# Designing a minibinder for a Rieske domain-containing protein

The target is a Rieske domain-containing protein from Pseudomonadota.

Target sequence: MSRVEAQTMAFDPPEASPGPWIDIGAAEDLPPGTMQRYESEGQRILIANIDGTPFAVDDTCTHEDASLYMGALQGDKVKCPLHGSRFCLRDGRALDEPAEIDLVCYPARFQNSRVEIVLTPRLD

Starting binder sequence: QKRERYRVWLANKNTNKPKQEDLLAVNPYKEDKEKGIIKFTFYDKDDKILTLIVPKSEIESAQISDKIGLYLIKFKDNKYIIIKRLP

Backbone model:
């Protein structure tokens, strides 16, 4: 755990509980092999359906300010439209230069015929 | 020197409710190799300095980019920090 000085941001241990799931649309509007983009609280998130399983990552390429939604979904990878870096949607991993930093990932699920995400990012 | 907004998450892999703060900084990241730490420096709205000190011995992995303002730090105990510059 990181250490914080007295005049600094204090690290409280996170609660061991699931965060709120946010309903972002009908599951039928995200069929396999498609992507959607969602924006909330200053975050833009890409959601893709990979063979029946939804995955959510930051929509902004980690190399340059480009929307990955405007790129290409290729299996479980997304290709940035600007310089062609690909990212694995399952874990956010940057696969090709010039991108060197992984995408931030978010929990995603289909529940009751809805697409749900948690806006709290995760590193896996 | 222009201050940018950063969102900071302090999280545990087993929860979905991290501590989240929006803070200001000018190039927040520094490494102090002699002390074996990395340090992030932020300012609150009253110009008070807020710091976050991370011992490198606790880090499993770190991805750092001042260029895009993105800092991903994983700790050995399943905790992590995400710091991201906001538009």
């Amino acid at each position: 755990m990181s250490r914080v000085e007295a005049q600094t941001m204090a690290f409280d241990p996170p609660e061991a509980s699931p965060g709120p799931w946010i309903d972002i649309g009908a599951a039928e509007d995200l069929p396999p092999g498609t992507m959607q983009r969602y924006e909330s609280e200053g975050q833009r998130i890409l959601i893709a359906n990979i063979d029946g399983t939804p995955f959510a990552v930051d929509d902004t390429c980690t190399h340059e300010d480009a929307s990955l939604y405007m790129g290409a979904l290729q299996g479980d990878k997304v290709k940035c439209p600007l310089h062609g870096s690909r990212f694995c949607l399952r874990d956010g991993r940057a696969l090709d230069e010039p991108a060197e930093i992984d995408l931030v990932c978010y929990p995603a699920r289909f529940q009751n015929s809805r697409v749900e995400i948690v806006l709290t990012p995760r590193l896996d | 020197q222009k201050r940018e907004r950063y969102r900071v998450w302090l999280a545990n892999k087993n929860t979905n409710k991290p501590k989240q703060e929006d803070l200001l900084a000018v190039n927040p990241y520094k490494e102090d190799k002699e002390k074996g730490i990395i340090k992030f420096t932020f300012y609150d709205k009253d110009d008070k300095i807020l710091t976050l000190i991370v011992p490198k011995s606790e880090i499993e992995s770190a991805q750092i980019s001042d260029k895009i303002g993105l800092y991903l730090i994983k700790f050995k105990d399943n905790k992590y920090i995400i710091i991201k510059r906001l538009p």

All structures and changes in binding described here are computed, not measured.

## The edge around target P121 and L123

Problem: What does Y80V, in binder strand 8, do to the starting design?

Solution: The variant is predicted to bind more tightly. Tyrosine rests against target L123, whereas valine only grazes it and target F11. Binder L50 gains contact with target Q7, so the smaller side chain may let other residues settle. This becomes the parent sequence, on which further mutations are made.

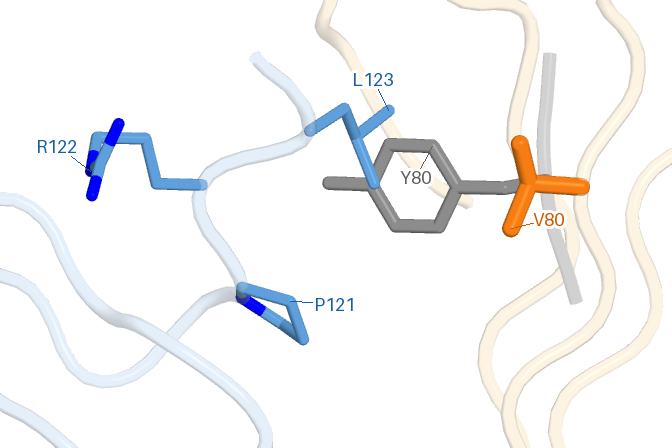
Y80V near target P121, R122 and L123, with the old side chain gray, the new one orange and target residues blue. Here and below, any dashes link polar atoms that lie close in one sampled model; the text counts only contacts that most of the models share.

Problem: How does P18I, in binder strand 2, fare?

Solution: It comes out far ahead in the prediction. Proline contacts target T120; isoleucine packs against target P18, T120 and P121 and forms a backbone hydrogen bond with target A16. Its longer nonpolar reach and backbone NH, which proline lacks, may both help. P18I joins the parent sequence.

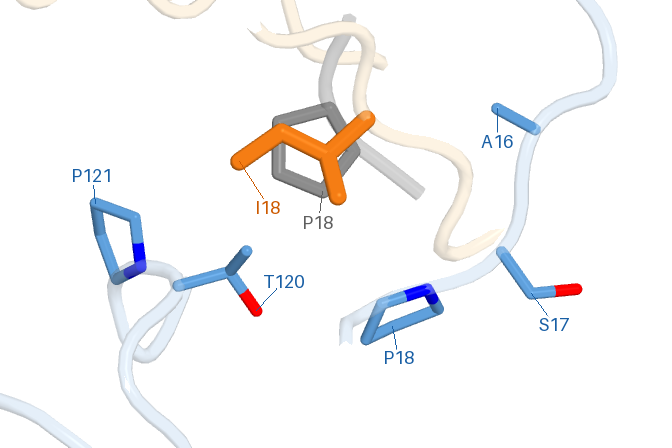
P18I beside target A16, P18, T120 and P121.

Problem: What follows from W9Y/N16F/I68G, in strands 1 and 2 and a loop?

Solution: Predicted binding is much weaker, and the parent sequence stays. Binder positions 9 and 16 keep their contacts, but G68 loses target T62, and binder K67 loses its hydrogen bond to the target H63 backbone. A looser loop is a plausible cause, though I68G is not tested alone.

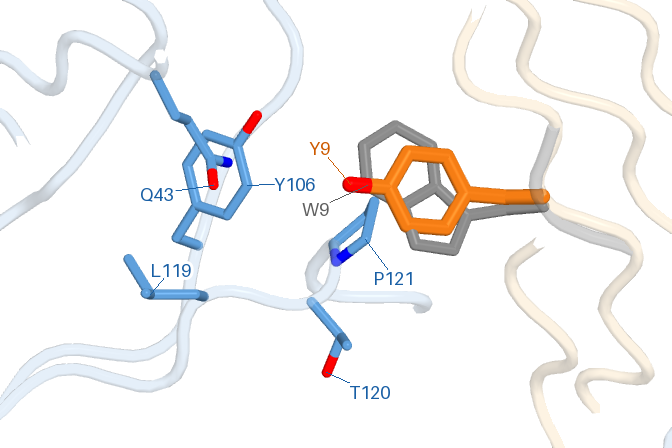
W9Y near target Q43, Y106 and P121.

## The target's N-terminal stretch and its surroundings

Problem: Does E21M/K67H/K79M, in strand 2, a loop and strand 8, change predicted binding?

Solution: Hardly, and it is not kept. M21 reaches target F11, M79 meets target R3 and P14, and H67 replaces a salt bridge to target E64 with a hydrogen bond. Binder I18 loses packing on target P18 and T120, so gains and losses may cancel.

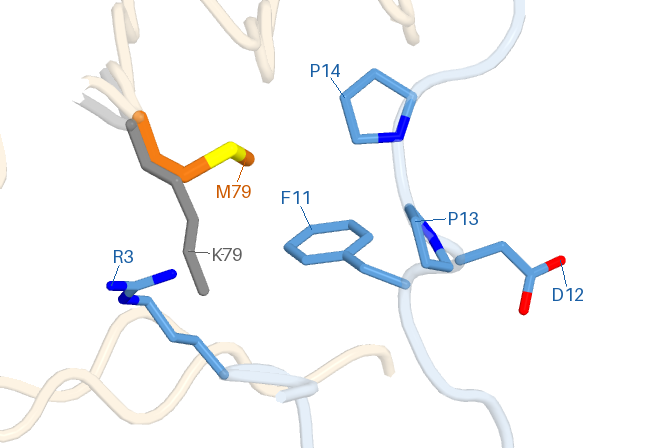
K79M near target R3, F11 and P14.

Problem: How does I18Q/K19R/L50V, in strands 2 and 5, compare with the parent sequence?

Solution: It greatly underperforms in silico and is dropped. Q18 loses target T120, P121 and the backbone bond to target A16. R19 shifts from target P14 to P13, and V50 loses target Q7. Polar glutamine may suit the proline-rich patch poorly, but its effect is not isolated.

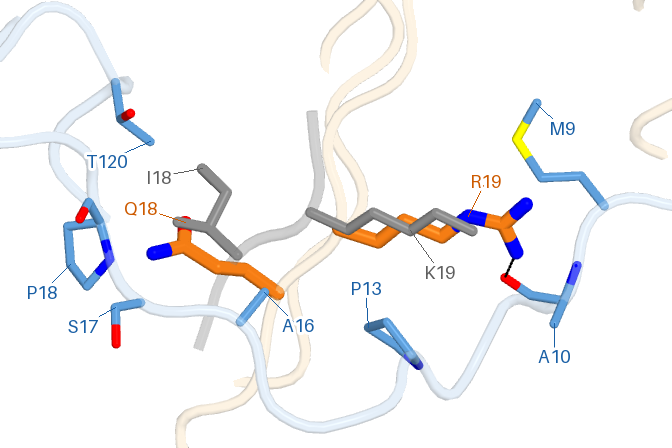
I18Q and K19R beside target P13, A16, P18 and T120.

Problem: What is the effect of K74H, in strand 7?

Solution: It is predicted to be harmless, without benefit. Neither side chain makes lasting contact with the target, and the parent sequence keeps lysine.

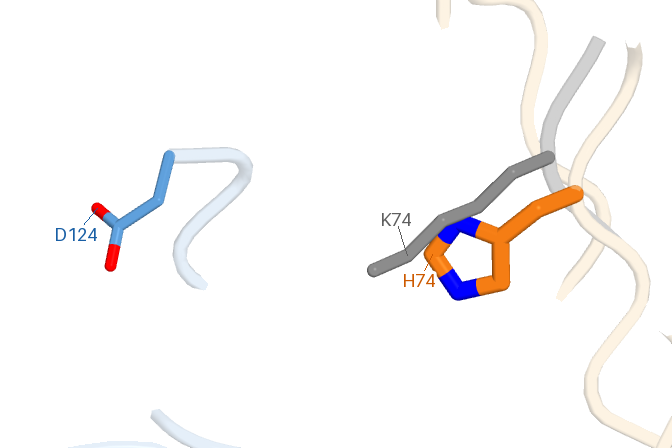
K74H with target D124.

Problem: Where does K17Y/I18Y/T51I, in strands 2 and 5, place?

Solution: It comes out behind in the prediction and is set aside. Y17 trades a hydrogen bond with target S17 for packing on target P14. Y18 adds target L123 but loses the backbone bond to target A16, while I51 preserves its backbone pairing. The added aromatic packing may not repay the lost interactions.

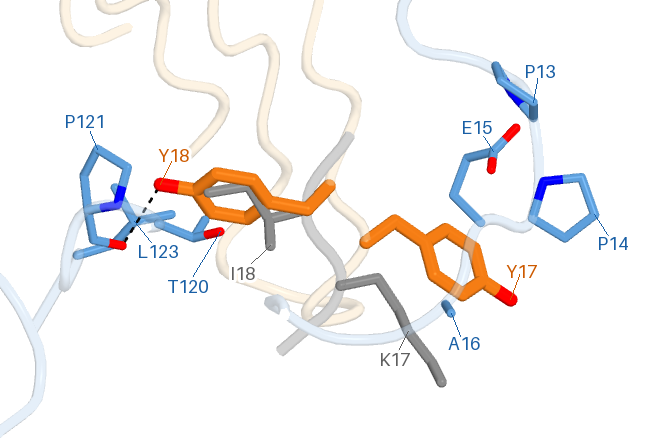
K17Y and I18Y near target P14, A16, P121 and L123.

## The loops around target T62 and D102

Problem: What happens with Q20S/I49Y/Q63M, in strands 2, 5 and 6?

Solution: The variant is much less likely to bind, by the model, and is discarded. M63 still lies against target I101 and D102 but lacks glutamine's hydrogen bonds to the target E100 and D102 backbones and the D102 side chain. S20 loses a glancing contact with target T120, and Y49 loses target V4 and E5. The missing amide at 63 is a likely contributor, although the other mutations may share responsibility.

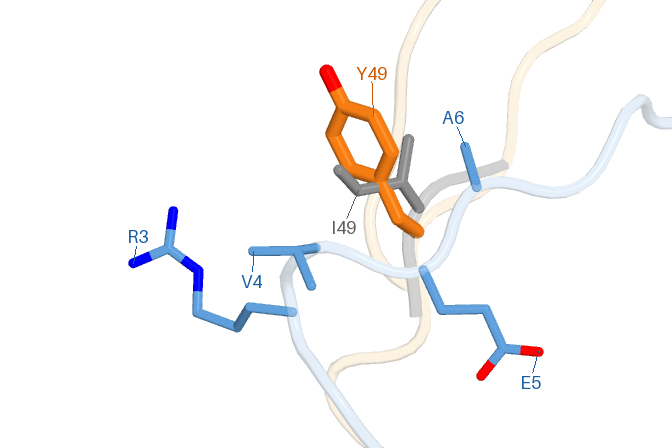
I49Y beside target V4, E5 and A6.

Problem: How does the model judge Q63K/K67T/I68W, in strand 6 and the following loop?

Solution: It is predicted to be very harmful, so the parent sequence stands. K63 forms a salt bridge with target D102 but gives up the hydrogen bonds to the backbone. T67 loses target H63 and E64, while W68 spreads over target T62 through D65 and adds hydrogen bonds. These new contacts apparently cannot substitute for the original arrangement.

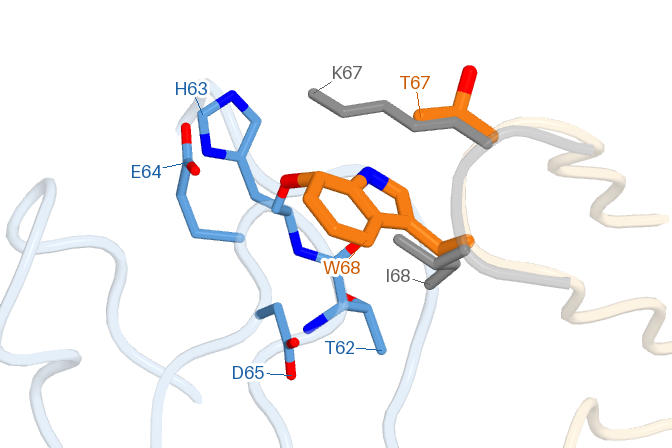
K67T and I68W beside target T62, H63, E64 and D65.

## Binder strands facing the target's two ends

Problem: Does N16G, in strand 2, matter?

Solution: Predicted binding barely moves, and the mutation is not retained. Asparagine only brushes target P18 and L123, and glycine still brushes the former, so there seems little to lose.

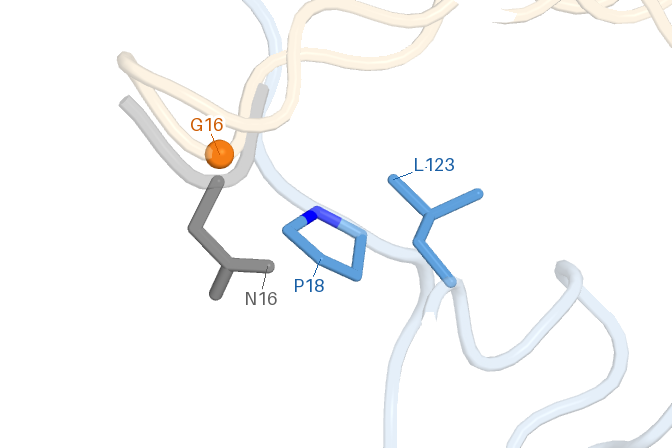
N16G near target P18 and L123.

Problem: What does I49E do in strand 5?

Solution: It comes out level in the prediction and is not adopted. Isoleucine packs against target V4 and A6 and pairs with the backbone of target E5 and Q7; glutamate holds none of these. This tip of the target may contribute little.

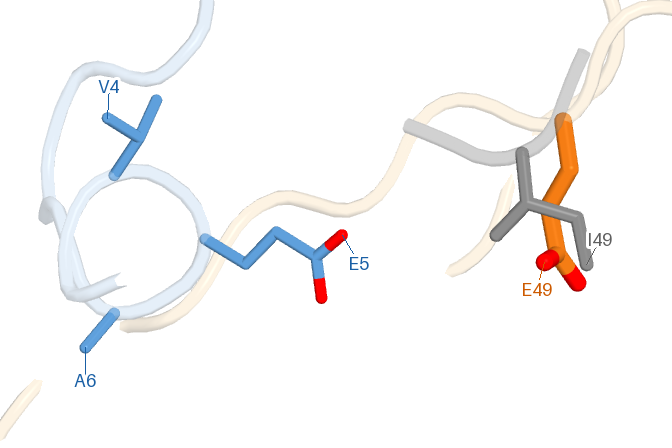
I49E near target V4, E5 and A6.

Problem: And P55M, further along strand 5?

Solution: The variant is about as likely to bind, by the model. Neither residue engages the target consistently, and proline stays.

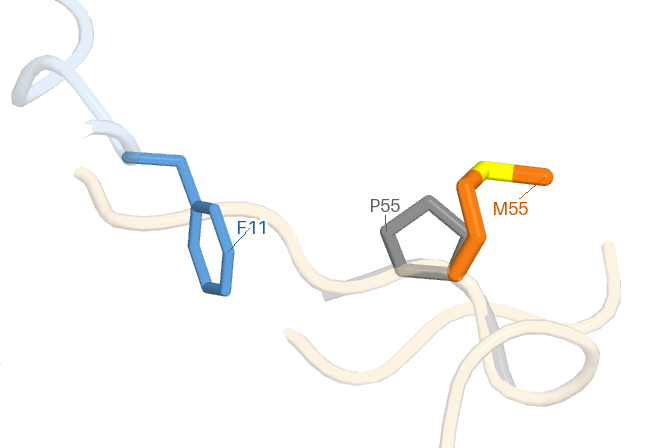
P55M with target F11.

Problem: How does T51I, in strand 5, behave alone?

Solution: It matches the parent sequence in silico and is left out. Hydrogen bonds to target Q7 and M9 persist, as they use only backbone atoms. Those from binder I18 to target A16 and binder K67 to target H63 disappear without evident cost.

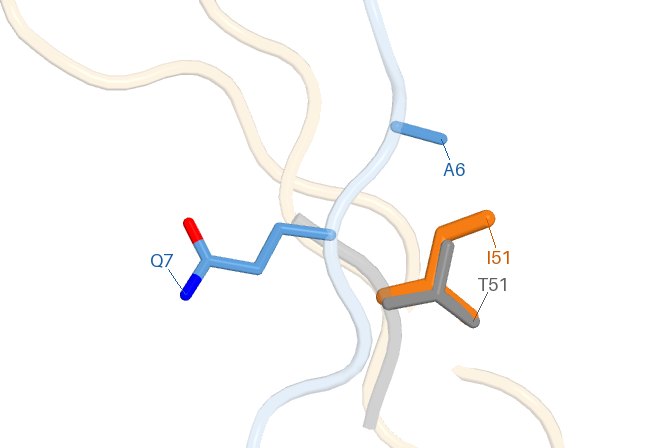
T51I beside target A6 and Q7.

Problem: What comes of Q20M, in strand 2?

Solution: The variant is predicted to bind more weakly and is rejected. A faint contact with target T120 goes, as does the bond between binder I18 and target A16. Since T51I loses that bond harmlessly, the contacts do not clearly explain this result.

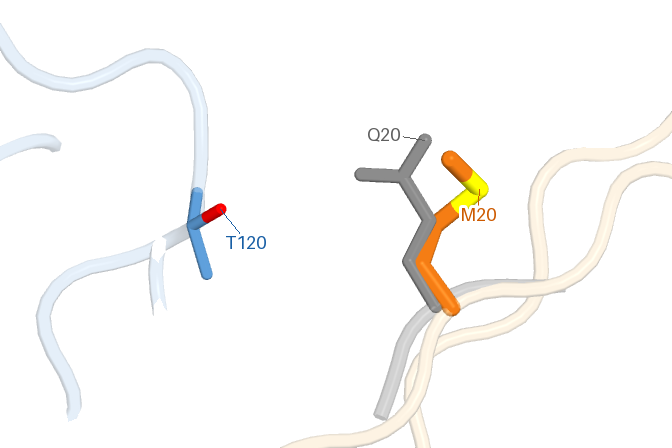
Q20M with target T120.

Problem: What does K79M, in strand 8, do by itself?

Solution: It is predicted to be neutral and is not carried forward. Light contacts with target F11 and P13 give way to packing on target P14, perhaps offset by contacts lost at binder I18 and I49.

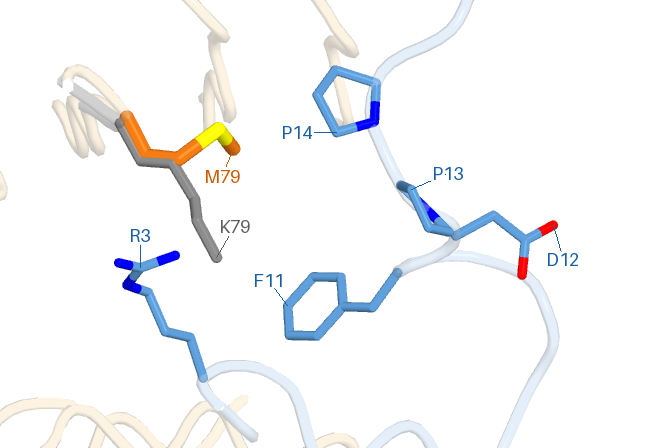
K79M beside target F11, P13 and P14.

Problem: How does A11G/I53E/F75L, in strands 1, 5 and 7, fare?

Solution: It outperforms the parent sequence in silico and replaces it. G11 eases off target L123, E53 loses a faint contact with target T8, and L75 just reaches target F11. Binder I18 now packs on target L123, and binder V8 on target M9. The benefit may therefore be indirect, and no single mutation can be credited.

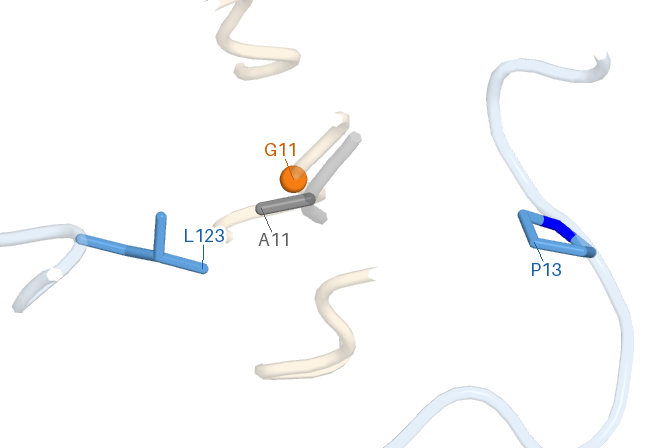
A11G near target P13 and L123.

## The interface as a whole

The best design overall carries A11G/P18I/I53E/F75L/Y80V and is predicted to bind far more tightly than the start, with a confidently modelled interface.

Final binder sequence: QKRERYRVWLGNKNTNKIKQEDLLAVNPYKEDKEKGIIKFTFYDKDDKILTLEVPKSEIESAQISDKIGLYLIKLKDNKVIIIKRLP

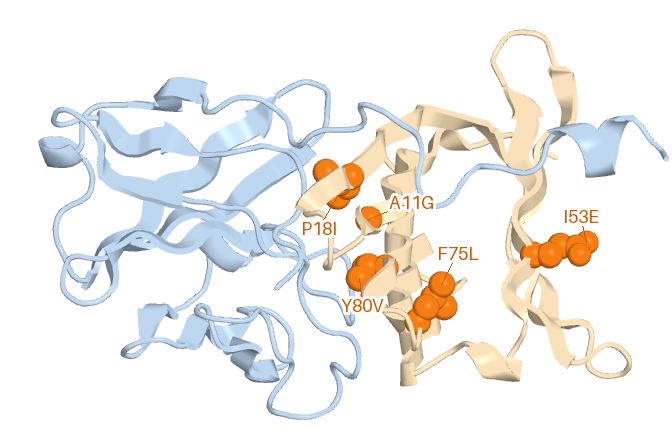
The final complex, with the target pale blue, the binder pale orange and side chains that differ from the start as orange spheres.

The predictions favor a branched nonpolar residue at binder position 18, where isoleucine covers target P18, T120, P121 and L123, and valine over tyrosine at 80. Other nonpolar contacts support the modelled interface: binder W9 and I82 on target P121, binder L10 and I81 on target F11, and binder L70 and L72 on target I101. Binder position 51 supplies backbone pairing, and binder K84 a salt bridge to target D58.

They also favor keeping binder Q20 and, on evidence from combined mutations only, the Q63 amide facing target E100 and D102, a partner for target E64 at 67, and isoleucine at 68 against target T62. They discourage proline at 18, and possibly glutamine or tyrosine there, as well as trading fitted hydrogen bonds for sheer bulk.